# Varying an antibody against L-dopachrome isomerase

The starting design was an antibody Fv modelled across several loops and two helical stretches of L-dopachrome isomerase from Bdelloidea. Every structure described here, and every gain, loss or lack of effect, was a computational estimate and not a measurement.

Target: MPYLTVQTNVADSQITNDFLKQLSAKVAQSLGKPETYVAVHVVAGQKLFFSGTNDPAAVMELTSIGLPTNKTASISKEIMSLFEEKLNIQTSRIYIKFTNIAGNMMGWDKGTF

Starting design: VH: EVQLVQSGAEVKKPGESLKISCKGSGYIFKGVRIGWVRQMPGKGLEWMGDIEPFFGKIYYSEKFKVQVTISADKSISTAYLQWSSLKASDTAMYYCARLNILETYAYDYWGQGTLVTVSS VL: DIVMTQTPLSLSVTPGQPASISCRSSQSVRESSFFDYFHWYLQKPGQSPQLLIYEASERFEGVPDRFSGSGSGTDFTLKISRVEAEDVGVYYCMQNVNNTATFGQGTKVEIK

Predicted starting complex, target first:
Amino acid sequence: MPYLTVQTNVADSQITNDFLKQLSAKVAQSLGKPETYVAVHVVAGQKLFFSGTNDPAAVMELTSIGLPTNKTASISKEIMSLFEEKLNIQTSRIYIKFTNIAGNMMGWDKGTF
Amino acid sequence: EVQLVQSGAEVKKPGESLKISCKGSGYIFKGVRIGWVRQMPGKGLEWMGDIEPFFGKIYYSEKFKVQVTISADKSISTAYLQWSSLKASDTAMYYCARLNILETYAYDYWGQGTLVTVSS
Amino acid sequence: DIVMTQTPLSLSVTPGQPASISCRSSQSVRESSFFDYFHWYLQKPGQSPQLLIYEASERFEGVPDRFSGSGSGTDFTLKISRVEAEDVGVYYCMQNVNNTATFGQGTKVEIK
Repeated sequence: MPYLTVQTNVADSQITNDFLKQLSAKVAQSLGKPETYVAVHVVAGQKLFFSGTNDPAAVMELTSIGLPTNKTASISKEIMSLFEEKLNIQTSRIYIKFTNIAGNMMGWDKGTF
Repeated sequence: EVQLVQSGAEVKKPGESLKISCKGSGYIFKGVRIGWVRQMPGKGLEWMGDIEPFFGKIYYSEKFKVQVTISADKSISTAYLQWSSLKASDTAMYYCARLNILETYAYDYWGQGTLVTVSS
Repeated sequence: DIVMTQTPLSLSVTPGQPASISCRSSQSVRESSFFDYFHWYLQKPGQSPQLLIYEASERFEGVPDRFSGSGSGTDFTLKISRVEAEDVGVYYCMQNVNNTATFGQGTKVEIK
């Protein structure tokens, strides 16, 4: 039930299906959740300033039921490292907002968890 | 509140078939697996297998995968453990338990157990 | 299969004194480096097992704070800071790192 949203100013063409596969697997591994419950959504080509410039950057939100709040620093490192490696975005130009939610606040399959 | 209610005790003879049940209530049958655990008289806990009912995926212990069948009916929130031919060595207490994939990744709630006695 | 070895197998404790139970796995119980898929259960006399500690160190809801878990990778410890009469039973460690599970042999805790 992890749901990652990403908005970034890197070009749309840099977001390949192979990258999305890697990102989905990384989210599953980082949260200790089965990948069958993971959704990742990347919106590229956006107007985005970070530290007053439009150099490569990203803003993200990771929402999950049962988010391990004592491990968010480690999760941040794992996700940011993938964007640095694959998209050449400096990790100092990435924010991730973490949101832990109750099961009844996430809808799925005509109901909630 | 979460509850797992198992079918009642069974007294059987060798060679007979048996299907025992584990019905969940107080939670949605999503984001969980149902596991079966054997406890032979005076012995420790042995994991037999898990089922993830929504996707139908089953994970068996190598020891038990040819001895039992695990199944589920998600429409009635029920998991099953089944033997085609019981042996006296199958005499044991059988527990079902909920593996909570959402939070703990552990068996957080357990059924009351089903005692199966197989004797001639 | 990952073998879980508990020590001691039996423990007699004076009420109010600390207790410590060790569990060692034959292989690492971590996947993706962050998570120990390792848990502690208690089976009180005549009862079903109940979850005490999950992910090596997290107390399950309703578990008293005199219970604590520690360790990582292959070596894990359950501590009870002051044993009470209601803590009598058999303690089991369990790992489930690769979609299959293994229990330790159990440690019987008694009051003397």

Residues are numbered sequentially along each chain, and antibody residues are marked heavy or light. CDR-H1 and CDR-H2 lay against target Tyr37 and the loop from Trp108 to Phe113, while CDR-H3 reached target Met1, Lys33, Pro34, Ile65 and Phe113. CDR-L1 spanned the target surface from Ser30 and Gly32 to Lys71 and Glu78, and light Glu58 hydrogen-bonded to target Asn70.

Each change was made on the best design so far and compared with it.

## 1. Light E31Y

Light Glu31, in CDR-L1, had no persistent contact with the target. Tyrosine there was predicted to be beneficial and was carried forward. It packed against target Gly32 and Lys33 and hydrogen-bonded to the Lys33 backbone, probably anchoring an idle position. Light Tyr37 also gained a bond to the target Gly32 backbone, although light Phe34 lost contacts.

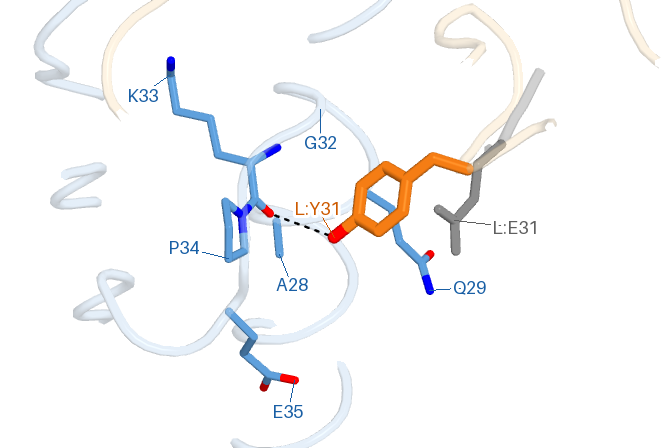
Light E31Y near target Gly32 and Lys33, with the old side chain gray, the new one orange and target residues blue. Dashes in these pictures mark polar contacts in a single prediction; the discussion ignores those that don't recur across predictions.

## 2. Heavy G31N

In the best design so far, heavy Gly31 of CDR-H1 only grazed target Tyr37 and Phe113. Asparagine was predicted to be deleterious and was dropped. No reliable pose emerged, but the site may lack room for a side chain.

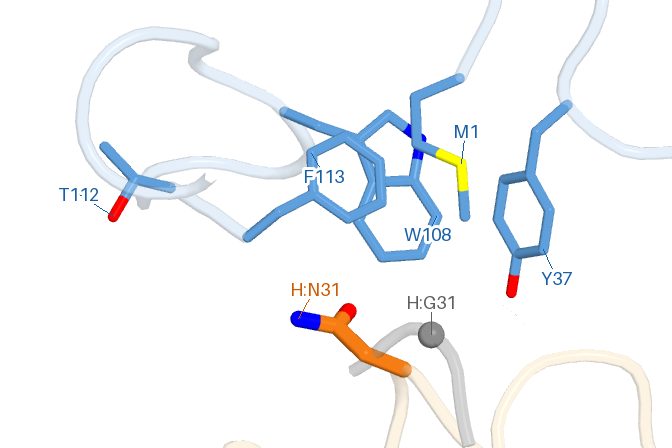
Heavy G31N beside target Tyr37 and Phe113.

## 3. Heavy F55M

Heavy Phe55, in CDR-H2, rested against target Tyr37 and Trp108. The change to methionine was predicted to be neutral, so phenylalanine stayed. Methionine kept both partners and added target Thr36, suggesting that a flexible hydrophobic chain could stand in for the ring.

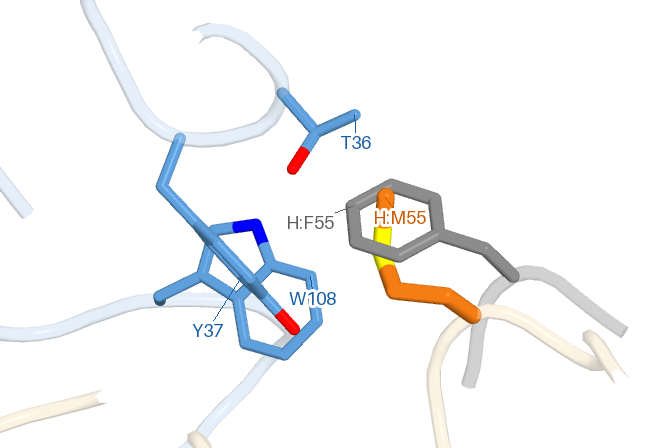
Heavy F55M with target Thr36, Tyr37 and Trp108.

## 4. Light F35I

Isoleucine replaced light Phe35, whose ring sat among target Leu31, Gly32, Pro68 and Lys71. Predicted to be strongly deleterious, the change was discarded. The complex could not be modelled confidently; perhaps a shorter, branched side chain could not bridge these two target segments.

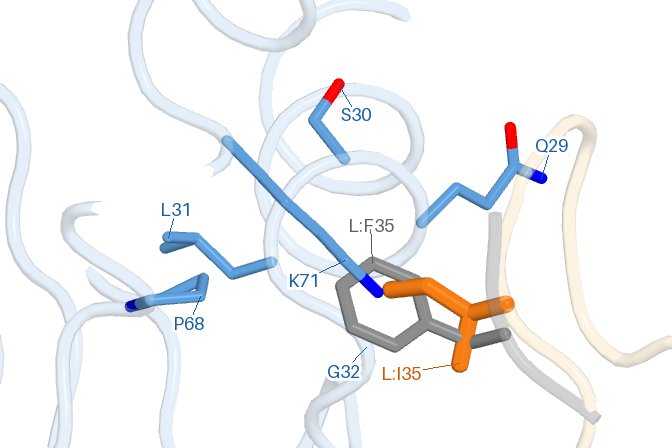
Light F35I among target Leu31, Gly32, Pro68 and Lys71.

## 5. Heavy K30W

Heavy Lys30, in CDR-H1, hydrogen-bonded to the backbone of target Trp108 and Asp109 and lay against both residues and Phe113. Tryptophan was predicted to be highly deleterious, and lysine remained. There was no dependable pose to inspect, but a rigid indole probably could not reach backbone carbonyls as lysine's flexible, charged tip could.

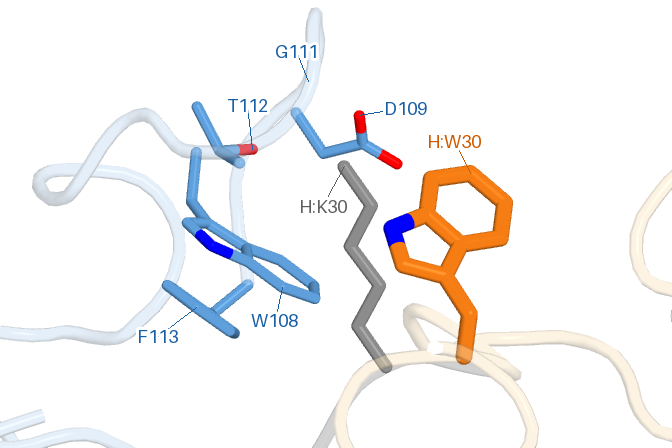
Heavy K30W near target Trp108, Asp109 and Phe113.

## 6. Heavy E52T

In CDR-H2, heavy Glu52 touched and hydrogen-bonded to target Tyr37. Shortening it to threonine was predicted to be severely deleterious, so glutamate was retained. The pose was uncertain, though threonine may have been too short to reach the tyrosine hydroxyl.

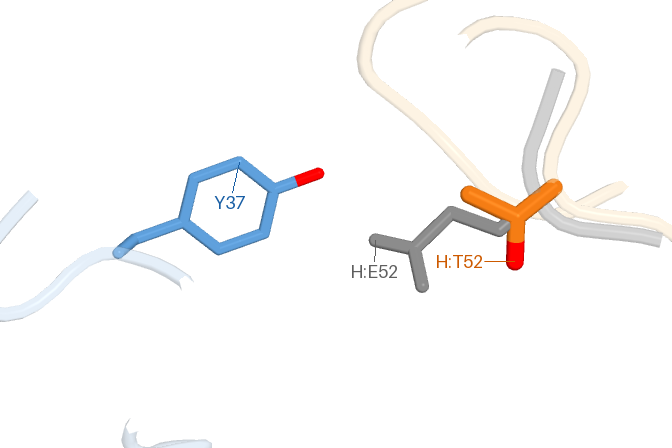
Heavy E52T beside target Tyr37.

## 7. Heavy I28W

Heavy Ile28, in CDR-H1, leaned on target Thr112 and Phe113. Tryptophan was predicted to be neutral and was not adopted. It preserved that packing and added a hydrogen bond to Thr112, which may merely have replaced one to water.

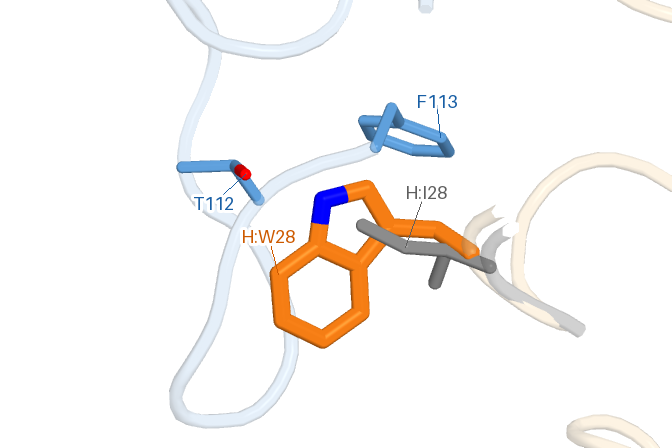
Heavy I28W with target Thr112 and Phe113.

## 8. Heavy K30Y

This design put tyrosine at heavy Lys30, the partner of the target backbone at Trp108 and Asp109. It was predicted to be strongly deleterious and was set aside. As with tryptophan, no trustworthy pose resulted, suggesting that an aromatic hydrogen-bond donor was a poor substitute for the ammonium group.

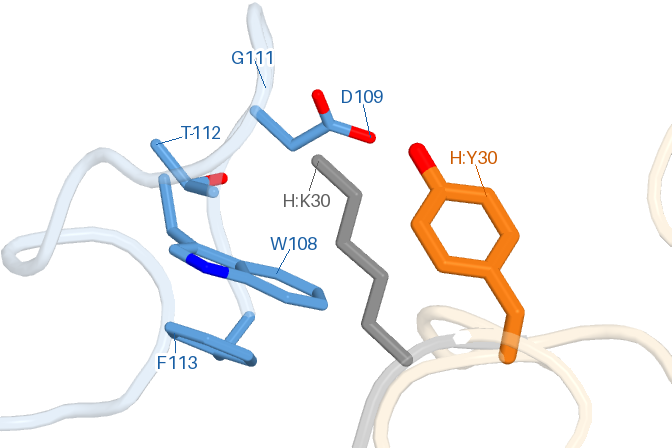
Heavy K30Y near target Trp108, Asp109 and Phe113.

## 9. Light Y37W

Light Tyr37, in CDR-L1, hydrogen-bonded to the backbone of target Gly32. Exchanging it for tryptophan was predicted to be neutral, leaving tyrosine in place. Packing against Gly32 replaced the bond and may have compensated for it. Elsewhere, light Phe34 gained contacts while heavy Leu102 lost target Phe113.

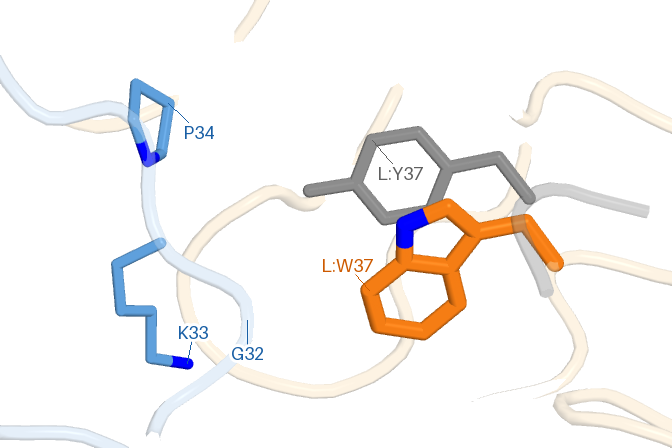
Light Y37W beside target Gly32, Lys33 and Pro34.

## 10. Light Y37F

Phenylalanine removed the hydroxyl through which light Tyr37 bonded to target Gly32. This too was predicted to be neutral and was not kept. The ring only brushed Gly32, so tyrosine's bond seemed to contribute little overall.

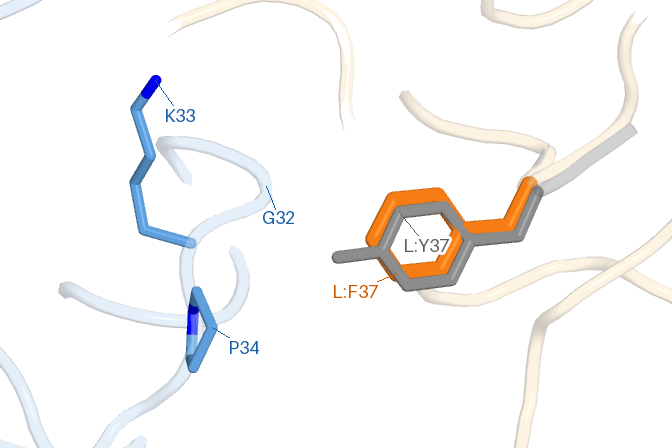
Light Y37F near target Gly32, Lys33 and Pro34.

## 11. Heavy G31Y

Heavy Gly31, in faint contact with target Tyr37 and Phe113, became tyrosine. The change was predicted to be severely deleterious, and glycine stayed. No pose could be assigned with confidence. Tyrosine's larger penalty than asparagine's fitted crowding, although the loop may also have needed glycine's backbone freedom.

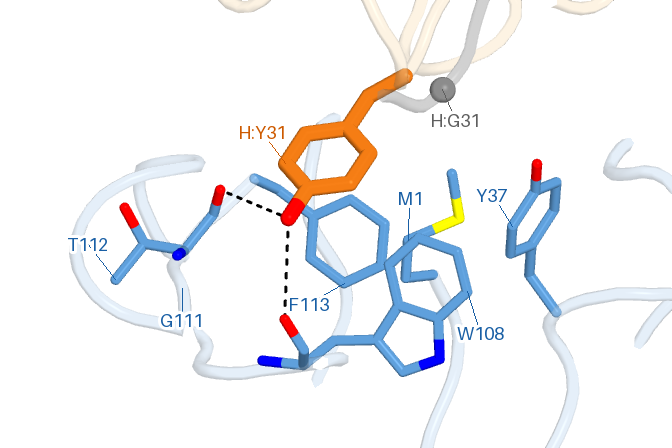
Heavy G31Y with target Tyr37, Trp108 and Phe113.

## 12. Light Y37R

Arginine was next in place of light Tyr37, still bonded to target Gly32. Predicted to be beneficial, it joined the best design so far. It kept the backbone bond, and light Glu58 gained a salt bridge to target Lys71. Since the aromatic residues had been interchangeable, the gain plausibly came from a charged donor, the new salt bridge, or both.

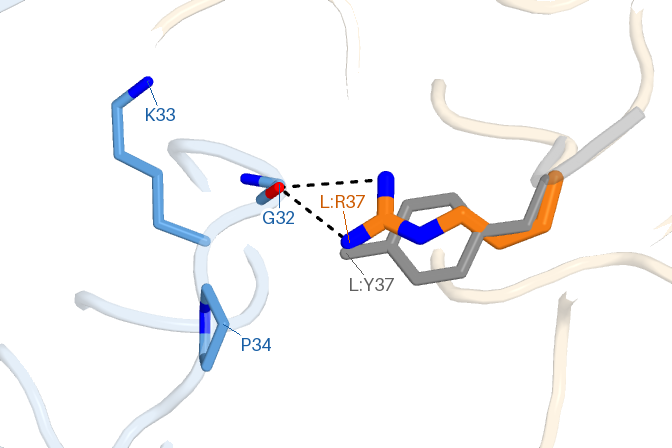
Light Y37R with target Gly32, Lys33 and Pro34.

## 13. Heavy F55W

Tryptophan enlarged the ring of heavy Phe55, which contacted target Tyr37 and Trp108. The effect was predicted to be neutral, and phenylalanine remained. Tryptophan held both contacts and hydrogen-bonded to target Tyr37, but heavy Ile101 lost target Pro34, possibly cancelling any gain.

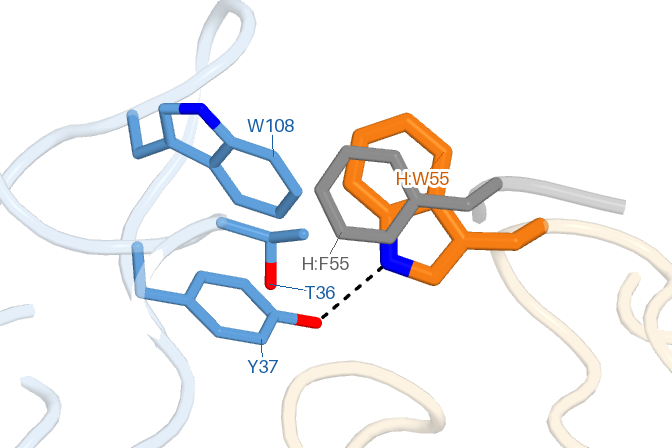
Heavy F55W beside target Thr36, Tyr37 and Trp108.

## 14. Light F35H

Light Phe35, nestled against target Leu31, Gly32, Pro68 and Lys71, became histidine. This was predicted to be deleterious and was rejected. Histidine hydrogen-bonded to the backbone of target Ser30 and Gly32 but lost Pro68 and Lys71, and the light Glu58 salt bridge disappeared. Bridging both segments apparently mattered more than adding polar bonds to one.

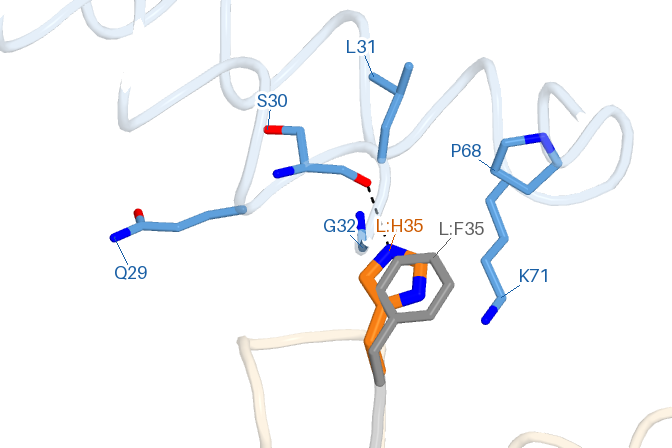
Light F35H among target Ser30, Gly32, Pro68 and Lys71.

## 15. Light S33Y

Light Ser33, in CDR-L1, scarcely reached target Glu78. Tyrosine was predicted to be neutral, so serine stayed. The new side chain hydrogen-bonded to target Lys26 and Gln29 and packed against them, Ser30 and Glu78, while heavy Ile101 lost target Pro34. The contacts did not clearly explain why so much added packing brought no benefit.

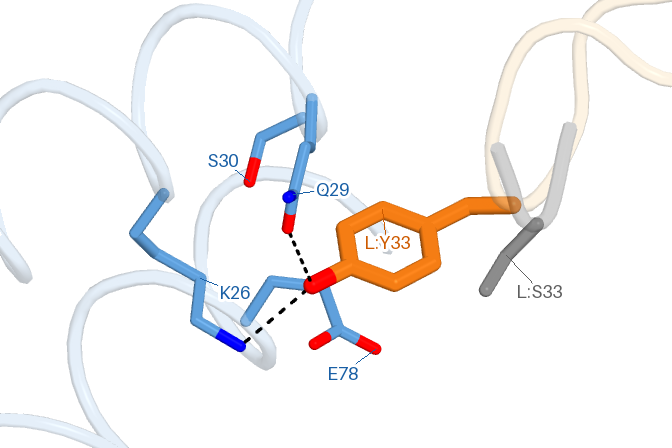
Light S33Y near target Lys26, Gln29, Ser30 and Glu78.

## 16. Heavy F54S

Heavy Phe54, in CDR-H2, lay against target Trp108. Trimming it to serine was predicted to be beneficial, and the change was kept. Serine still touched Trp108, so the contacts left the improvement unexplained.

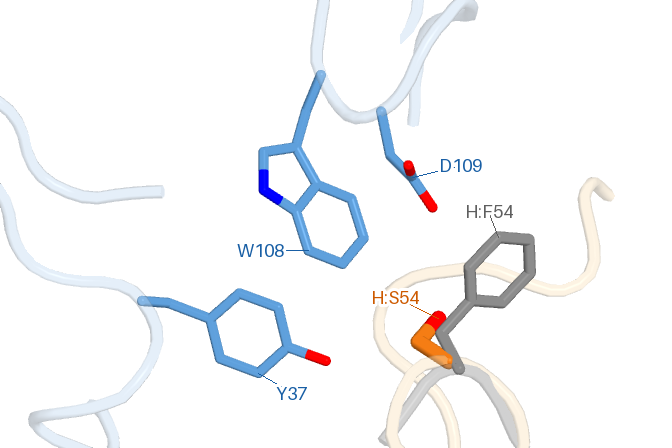
Heavy F54S with target Tyr37, Trp108 and Asp109.

## 17. Light F34L

Light Phe34, in CDR-L1, contacted target Lys71, Ser74 and Glu78. Leucine was predicted to be beneficial and was adopted. It gave up Lys71 but retained Ser74 and Glu78, and light Ser33 gained a hydrogen bond to target Glu78. The smaller side chain may have let the loop settle better against this helix.

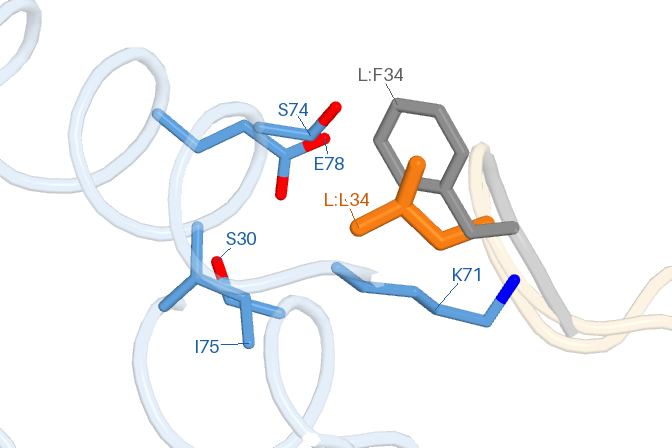
Light F34L beside target Lys71, Ser74 and Glu78.

## The final design and what the target favored

Design 17 was the best overall, combining light E31Y, F34L and Y37R with heavy F54S. Together these changes were predicted to be strongly beneficial relative to the start, and the interface was modelled confidently. The salt bridge from light Glu58 did not appear in this final model, so its importance remained uncertain.

Final design: VH: EVQLVQSGAEVKKPGESLKISCKGSGYIFKGVRIGWVRQMPGKGLEWMGDIEPSFGKIYYSEKFKVQVTISADKSISTAYLQWSSLKASDTAMYYCARLNILETYAYDYWGQGTLVTVSS VL: DIVMTQTPLSLSVTPGQPASISCRSSQSVRYSSLFDRFHWYLQKPGQSPQLLIYEASERFEGVPDRFSGSGSGTDFTLKISRVEAEDVGVYYCMQNVNNTATFGQGTKVEIK

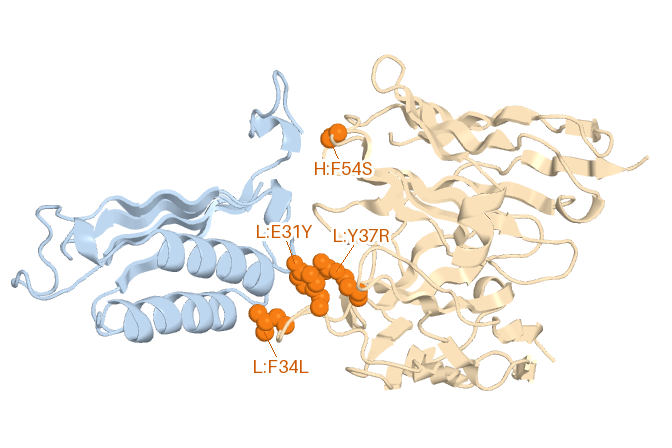
The whole final complex, with the target pale blue, the antibody pale orange and side chains that differ from the start as orange spheres.

On the heavy chain, the predictions favored lysine at 30 for the backbone of target Trp108 and Asp109, glycine at 31, and glutamate at 52 for target Tyr37. Heavy 28 and 55 accepted the other hydrophobic residues tried, and heavy 54 did better with serine than phenylalanine. CDR-H3 supplied packing around target Met1, Pro34 and Ile65 but was never varied.

On the light chain, they favored tyrosine at 31 and arginine at 37 to bond with the backbone of target Lys33 and Gly32, phenylalanine at 35 to span target Leu31 and Pro68, and leucine at 34 against the helix.

The predictions argued against aromatic residues at heavy 30, added bulk at heavy 31, a short side chain at heavy 52, and smaller or more polar residues at light 35. Extra contacts alone were no assurance of better predicted binding.